The target, an RNA polymerase sigma-70 factor from Flavobacteriia: MTLENIILEAKKGKRNAQNAVIEVLWNKVYHYVYNKIRNEEEAEDIAIETFTKVFTKLKLYNEDFDFTTWVISIAHNTMIDHIRKSSKLNISIDDGRNLLEILEDHPSPEEHLILKQDNDTLIKAIAKLREPYQRIIELRYIEDKTYKEIAEELNLSLPNVKVRLLRAKQLLTEVMQNNI

The starting design, a 64-residue minibinder: SRAELRKRYGNIIVIYMNQLPELMALAKYLVESGAISKEEGEQLVQDKIKIIRYPVRLWRKLAQ

Computed backbone of the complex, before any changes:
Amino acid sequence: MTLENIILEAKKGKRNAQNAVIEVLWNKVYHYVYNKIRNEEEAEDIAIETFTKVFTKLKLYNEDFDFTTWVISIAHNTMIDHIRKSSKLNISIDDGRNLLEILEDHPSPEEHLILKQDNDTLIKAIAKLREPYQRIIELRYIEDKTYKEIAEELNLSLPNVKVRLLRAKQLLTEVMQNNI
Amino acid sequence: SRAELRKRYGNIIVIYMNQLPELMALAKYLVESGAISKEEGEQLVQDKIKIIRYPVRLWRKLAQ
Repeated sequence: MTLENIILEAKKGKRNAQNAVIEVLWNKVYHYVYNKIRNEEEAEDIAIETFTKVFTKLKLYNEDFDFTTWVISIAHNTMIDHIRKSSKLNISIDDGRNLLEILEDHPSPEEHLILKQDNDTLIKAIAKLREPYQRIIELRYIEDKTYKEIAEELNLSLPNVKVRLLRAKQLLTEVMQNNI
Repeated sequence: SRAELRKRYGNIIVIYMNQLPELMALAKYLVESGAISKEEGEQLVQDKIKIIRYPVRLWRKLAQ
């Protein structure tokens, strides 16, 4: 059964298809959120709400857009809502990160492309980058480190981490888009 | 088997996720009518999400 067929059946409310959507995408959604808030229980809660919204909004999904990208956009917005309520709901923000940092790390075309790759494709693309870009991408997407942890490990300021990571993501997506 | 049990919890998770929109609509109605505060409405939804977390954690562990 193709992903397109799973989506069509999930739009009809077929529970086996909805289960298949969760099976395919849970890890991507959970790790996207966990990499930003670094709390397992809160990341689980945000992922649960994300899939609830996916199924509610699935009739609005435009098949011209990448489905994983669309789901991650819902996850991002759900996460931002939870962070803004953190004092009321005990959602913790990981060490040294604040709401502004999380908002600045919003889903971009590059971020969405990176997050939808399988591990083998991602590892091969990373290997094609020059060393300063290869290392920062590995720290971010393979080792799941926060911007603050990357800054400490690479002896860089937070703004410099953001700039280097932005450039590294652009280069990575160029490599991925040029592969067949 | 672990695979059969994991499938059953996956189905339970989907059932709960399909129930959550109706609770969200009820919470919104109660807030708009003044029966509960906005904060109380948000807590009702969060409490339901916490309940869904239990079968999710079991479903995840059975994949290990």

The binder lays two helices across a helical face of the target. Helix 1 runs past the target's polar R15, Q18 and N19 to its hydrophobic I22, I48 and F51. Helix 2 meets the target's W26 and its acidic E23, E41, E44 and D45. Every structure and binding outcome here is a prediction from modeled complexes, not a measurement.

## Mutant 1: I15T

The binder's I15, on helix 1, rests against the target's R15. The I15T variant is predicted to bind more strongly than the starting design and becomes the working design. Threonine only grazes R15, so added contact is not the explanation. A small polar residue may simply suit this charged neighborhood better.

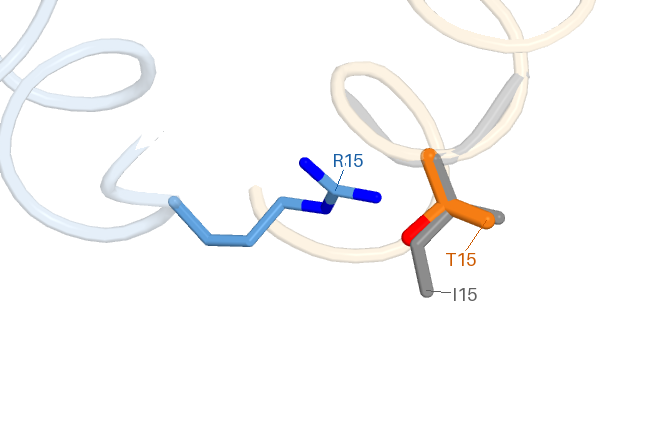
I15T beside the target's R15, with the old side chain in gray, the new one in orange and the target in blue. Dashes in these pictures mark polar contacts in a single prediction; the text counts only contacts that most of the models share.

## Mutant 2: K7F/I51E

The binder's K7 brushes the target's N16 and N19, while I51 on helix 2 has no lasting contact. Relative to the working design, K7F/I51E makes an equivalent binder in the model, and neither mutation is kept. The pose shifts, and F7 leans on N16 and forms a backbone hydrogen bond to N19. E51 stays clear of the target.

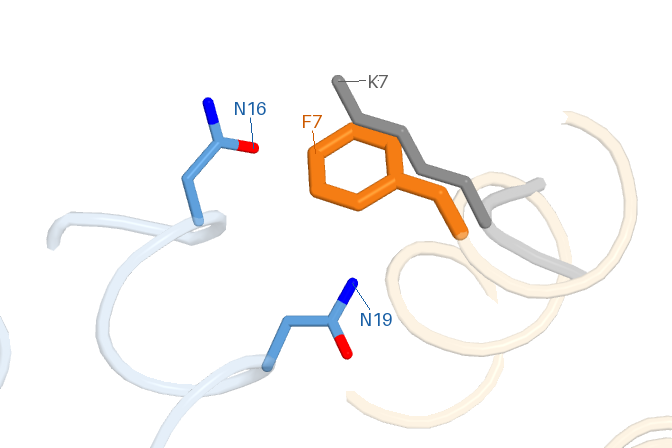
K7F with the target's N16 and N19.

## Mutant 3: M17F/W59Q

Consider M17F/W59Q. The binder's M17 nestles against the target's I22, I48 and F51, while W59 lies on I22, E23 and W26 and hydrogen-bonds to E23. Predicted affinity drops sharply, and no reliable complex emerges. A rigid ring may not fit where methionine bends, and glutamine lacks tryptophan's broad surface. Either could be responsible.

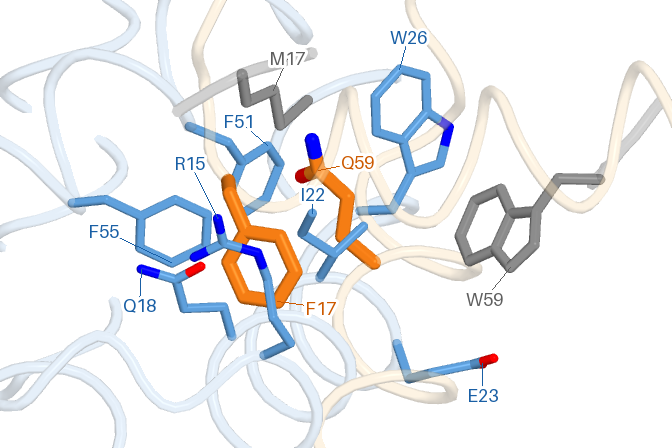
M17F/W59Q laid onto the earlier pose, near the target's I22, E23, W26 and F51.

## Mutant 4: E42K/W59A/R60W

On helix 2, E42 skims the target's K85, W59 covers I22, E23 and W26, and R60 touches W26 and Y30 and forms a salt bridge with E44. This variant's predicted binding is far weaker than the working design's, with no dependable pose. Tryptophan at 60 evidently cannot rescue the combination, which gives up both the ring at 59 and a charge pair.

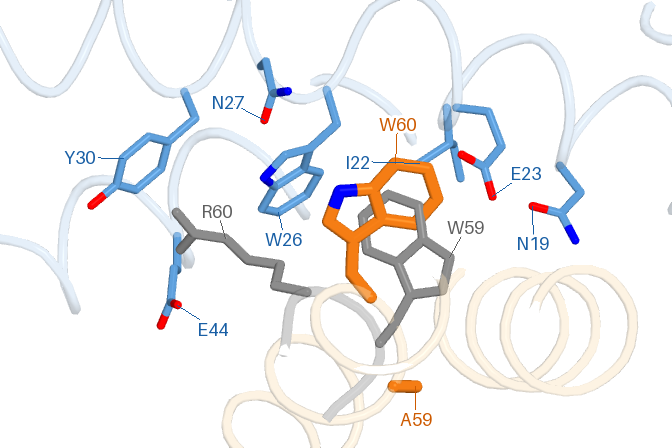
W59A and R60W laid onto the earlier pose, near the target's I22, E23, W26, Y30 and E44.

## Mutant 5: M17K/L20F/R57V

The binder's M17 sits in the hydrophobic patch, L20 touches the target's T52, and R57 pairs with E44. The M17K/L20F/R57V variant is predicted to be a much weaker binder and cannot be placed with confidence. Burying a lysine and losing a salt bridge are both plausible costs, though neither is tested alone.

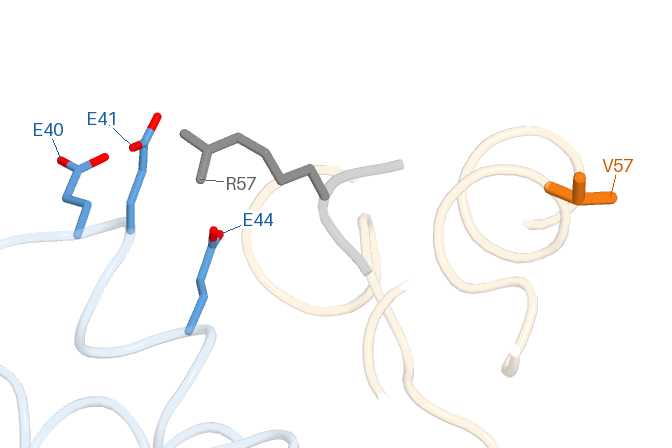
R57V laid onto the earlier pose, facing the target's E40, E41 and E44.

## Mutant 6: K7F/P55L

The binder's K7 lightly contacts the target's N16 and N19, and P55, within helix 2, makes no regular contact. K7F/P55L makes a far better predicted binder, and both mutations join the working design.

The pose shifts, and F7 again meets N16 and bonds to N19 through the backbone. The binder's N11 gains a hydrogen bond to N16 and R53 settles against D45, while V56 leaves I48 and R60 leaves W26 and Y30. L55 stays off the target, but replacing proline probably steadies the helix. Since K7F/I51E was neutral, P55L may be the difference, although I51E could have masked a benefit from F7.

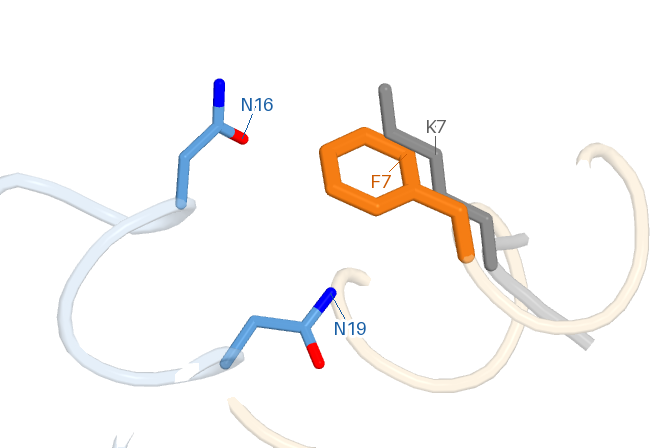
K7F alongside the target's N16 and N19.

## Mutant 7: N18S/P21Y

Consider N18S/P21Y, on helix 1, where N18 hydrogen-bonds to the target's Q18 and P21 rests on T52. Predicted affinity is neither raised nor lowered, so the working design stands. In a shifted pose, S18 bonds to the target's D144 and Y21 reaches T56, while M17 picks up T52 and V56 regains I48. The new contacts seem only to balance the old.

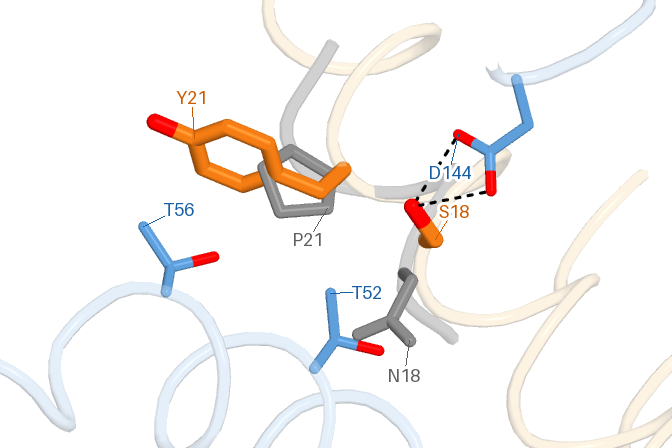
N18S/P21Y with the target's T52, T56 and D144, the old binder laid onto the new pose.

## Mutant 8: I52V/R53Y/V56N

The binder's I52 touches the target's I48, R53 forms salt bridges with E41 and D45, and V56 contacts W26. Binding is predicted to be far weaker than the working design's, and the model finds no convincing arrangement. The likely cost is a mix of lost charge pairing and poorer hydrophobic cover.

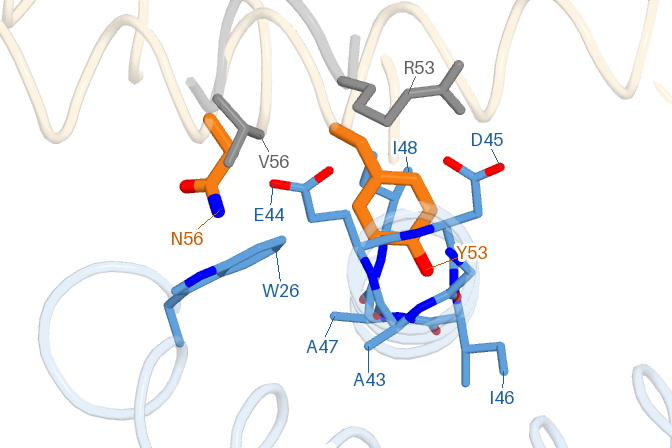
R53Y and V56N laid onto the earlier pose, near the target's W26, E44, D45 and I48.

## Mutant 9: R6V/V14F/N18Q

On helix 1, R6 pairs with the target's E23, V14 fits against R15, Q18 and N19, and N18 bonds to Q18. This variant is a much weaker binder in the model. V6 hardly reaches E23, the binder's Q18 has no stable partner, and F14 trades N19 for F55. R60 regains W26, but the F7–N19 and N11–N16 hydrogen bonds vanish, suggesting that the bulky ring may disturb this polar network.

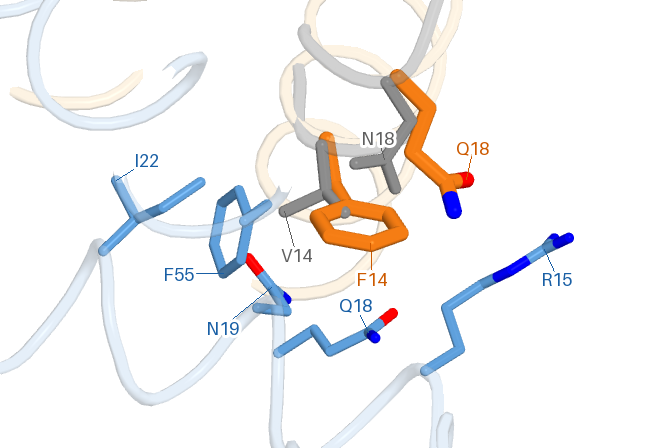
V14F and N18Q among the target's R15, Q18, N19, I22 and F55.

## Mutant 10: F7L/I52T/R53I

The binder's F7 engages the target's N16 and N19, I52 meets I48, and R53 pairs with E41 and D45. F7L/I52T/R53I makes a far poorer predicted binder. L7 only brushes N19, while T52 still reaches I48. I53 lies against E44 and D45 without salt bridges, so touching these acids is probably no substitute for matching their charge.

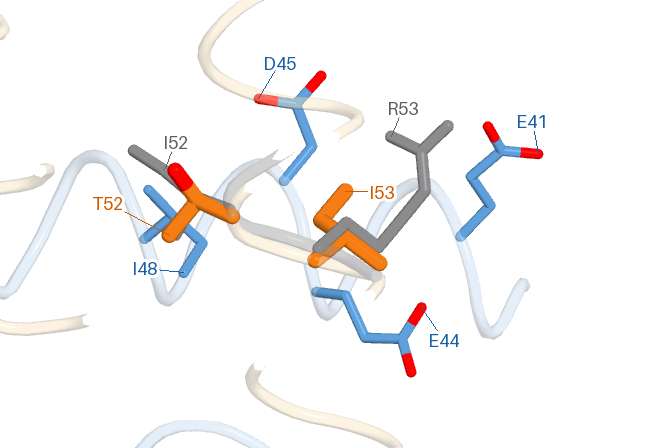
I52T and R53I with the target's E41, E44, D45 and I48.

## Mutant 11: F7W/R53E

Consider F7W/R53E, which enlarges the ring beside the target's N16 and N19 and reverses the charge facing E41 and D45. Predicted affinity falls steeply, leaving no trustworthy pose. Repulsion between glutamate and the target's acids is a likely cause, though W7 may contribute.

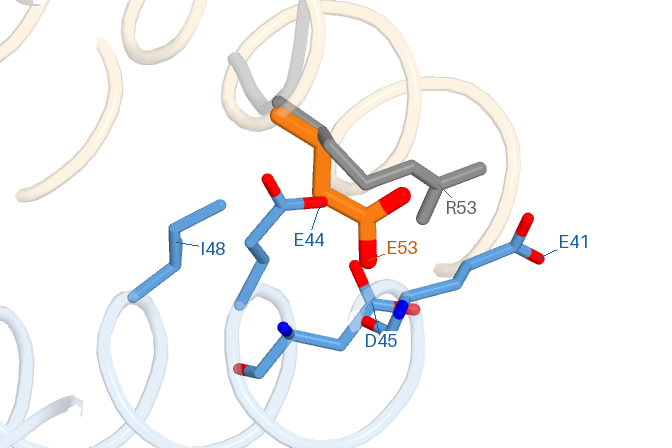
R53E laid onto the earlier pose, near the target's E41, E44, D45 and I48.

## Mutant 12: G10Q/W59N

The binder's G10 lies just within reach of the target's N19, and W59 spans I22, E23 and W26. This variant's computed binding is far weaker than the working design's. Q10 presses on N19, but N59 keeps only a glancing contact with E23. R60 finds W26 and bonds to N27, while the F7–N19 and N11–N16 hydrogen bonds and N11's contact with R15 disappear. Uncovering I22 and crowding N19 could both hurt.

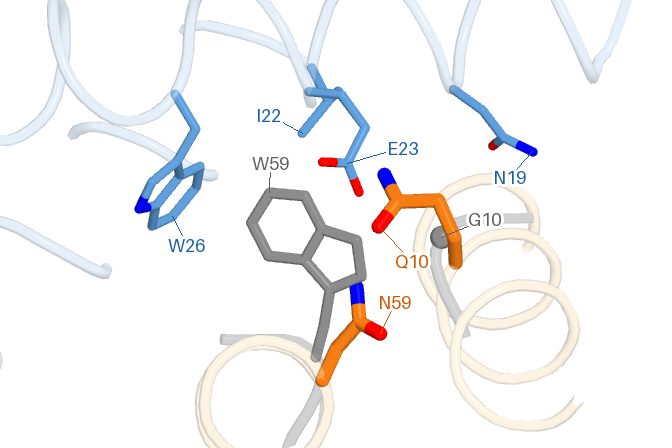
G10Q/W59N with the target's N19, I22, E23 and W26.

## Mutant 13: R6H/P21G/Y54D

The binder's R6 forms a salt bridge with the target's E23, P21 touches T52, and Y54 has no persistent contact. The R6H/P21G/Y54D variant is predicted to bind more strongly and becomes the working design.

H6 lies against E23 and hydrogen-bonds to it, G21 skims T52 and T56, and D54 stays off the target. As the pose shifts, the binder's M17 gains F55, M24 gains E49 and V56 regains I48. Removing proline may let helix 1 settle differently, but no single mutation can take the credit.

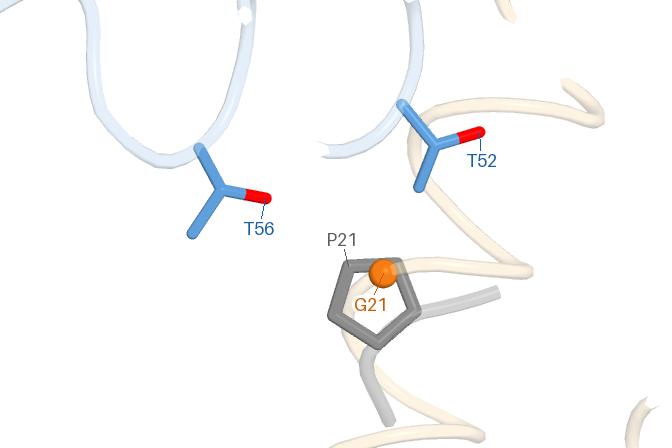
P21G beside the target's T52 and T56.

## Mutant 14: N11Y/G21L/W59F

The binder's N11 touches the target's R15 and hydrogen-bonds to N16 and N19, G21 grazes T52 and T56, and W59 covers I22, E23 and W26. N11Y/G21L/W59F makes a far poorer predicted binder, with no credible pose. Losing N11's bonds and shrinking the ring at 59 are likely costs. Bulk at 21 is harder to blame, since tyrosine was tolerated there earlier.

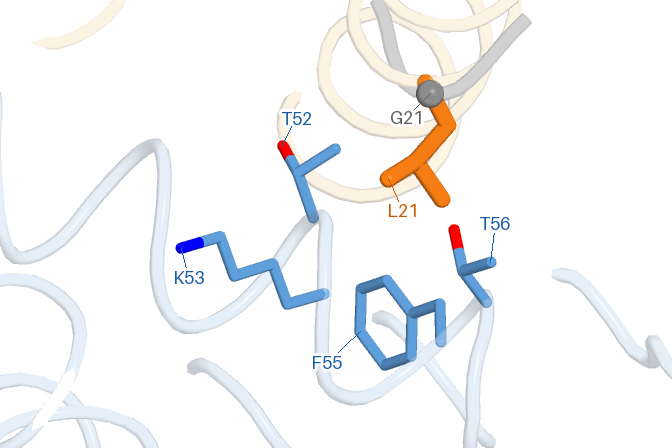
G21L laid onto the earlier pose, near the target's T52, K53, F55 and T56.

## Mutant 15: F7H/G10Y/V14K

Consider F7H/G10Y/V14K. All three binder positions border the target's N19, with F7 also meeting N16 and V14 meeting R15 and Q18. Predicted affinity is greatly lowered, and the pose is uncertain. Tyrosine may crowd N19, and lysine would bring a positive charge close to R15.

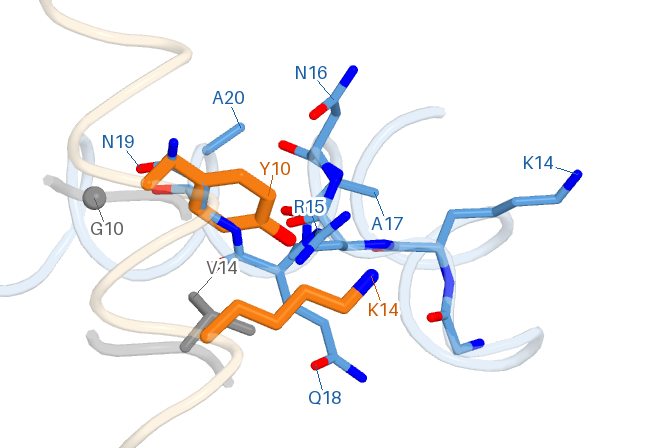
G10Y and V14K laid onto the earlier pose, near the target's R15, N16, Q18 and N19.

## What this target wants

The best design is mutant 13, which carries R6H/K7F/I15T/P21G/Y54D/P55L: SRAELHFRYGNIIVTYMNQLGELMALAKYLVESGAISKEEGEQLVQDKIKIIRDLVRLWRKLAQ

Its interface is modeled with confidence, and it is predicted to bind far better than the starting design.

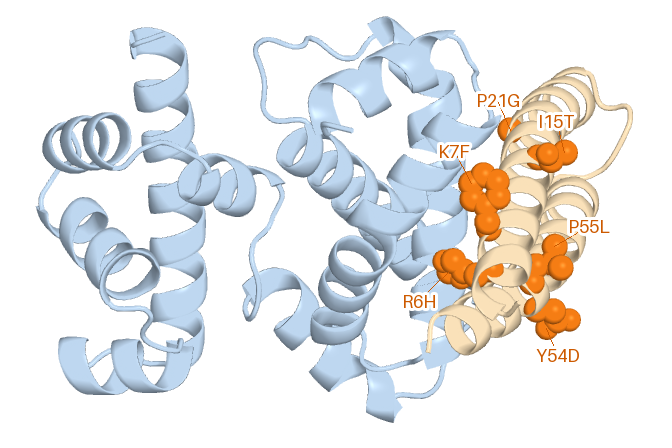
The final complex, with the target in pale blue, the binder in pale orange and the changed side chains as orange spheres.

The predictions favor a hydrophobic center, with the binder's M17, I52, V56 and W59 covering the target's I22, W26, I48, F51 and F55. Beside it, they favor arginines at 53, 57 and 60 facing the target's E41, E44 and D45. On helix 1, they favor H6 against E23, then F7, a hydrogen-bonding N11 and compact residues at 10 and 14 along the target's R15 to N19, with threonine over isoleucine at 15.

They disfavor replacing M17, W59 or R53, adding bulk near the target's N19, and possibly keeping prolines within the helices. Because nearly all mutations come in groups, these preferences are inferences from combinations, and only I15T is tested alone.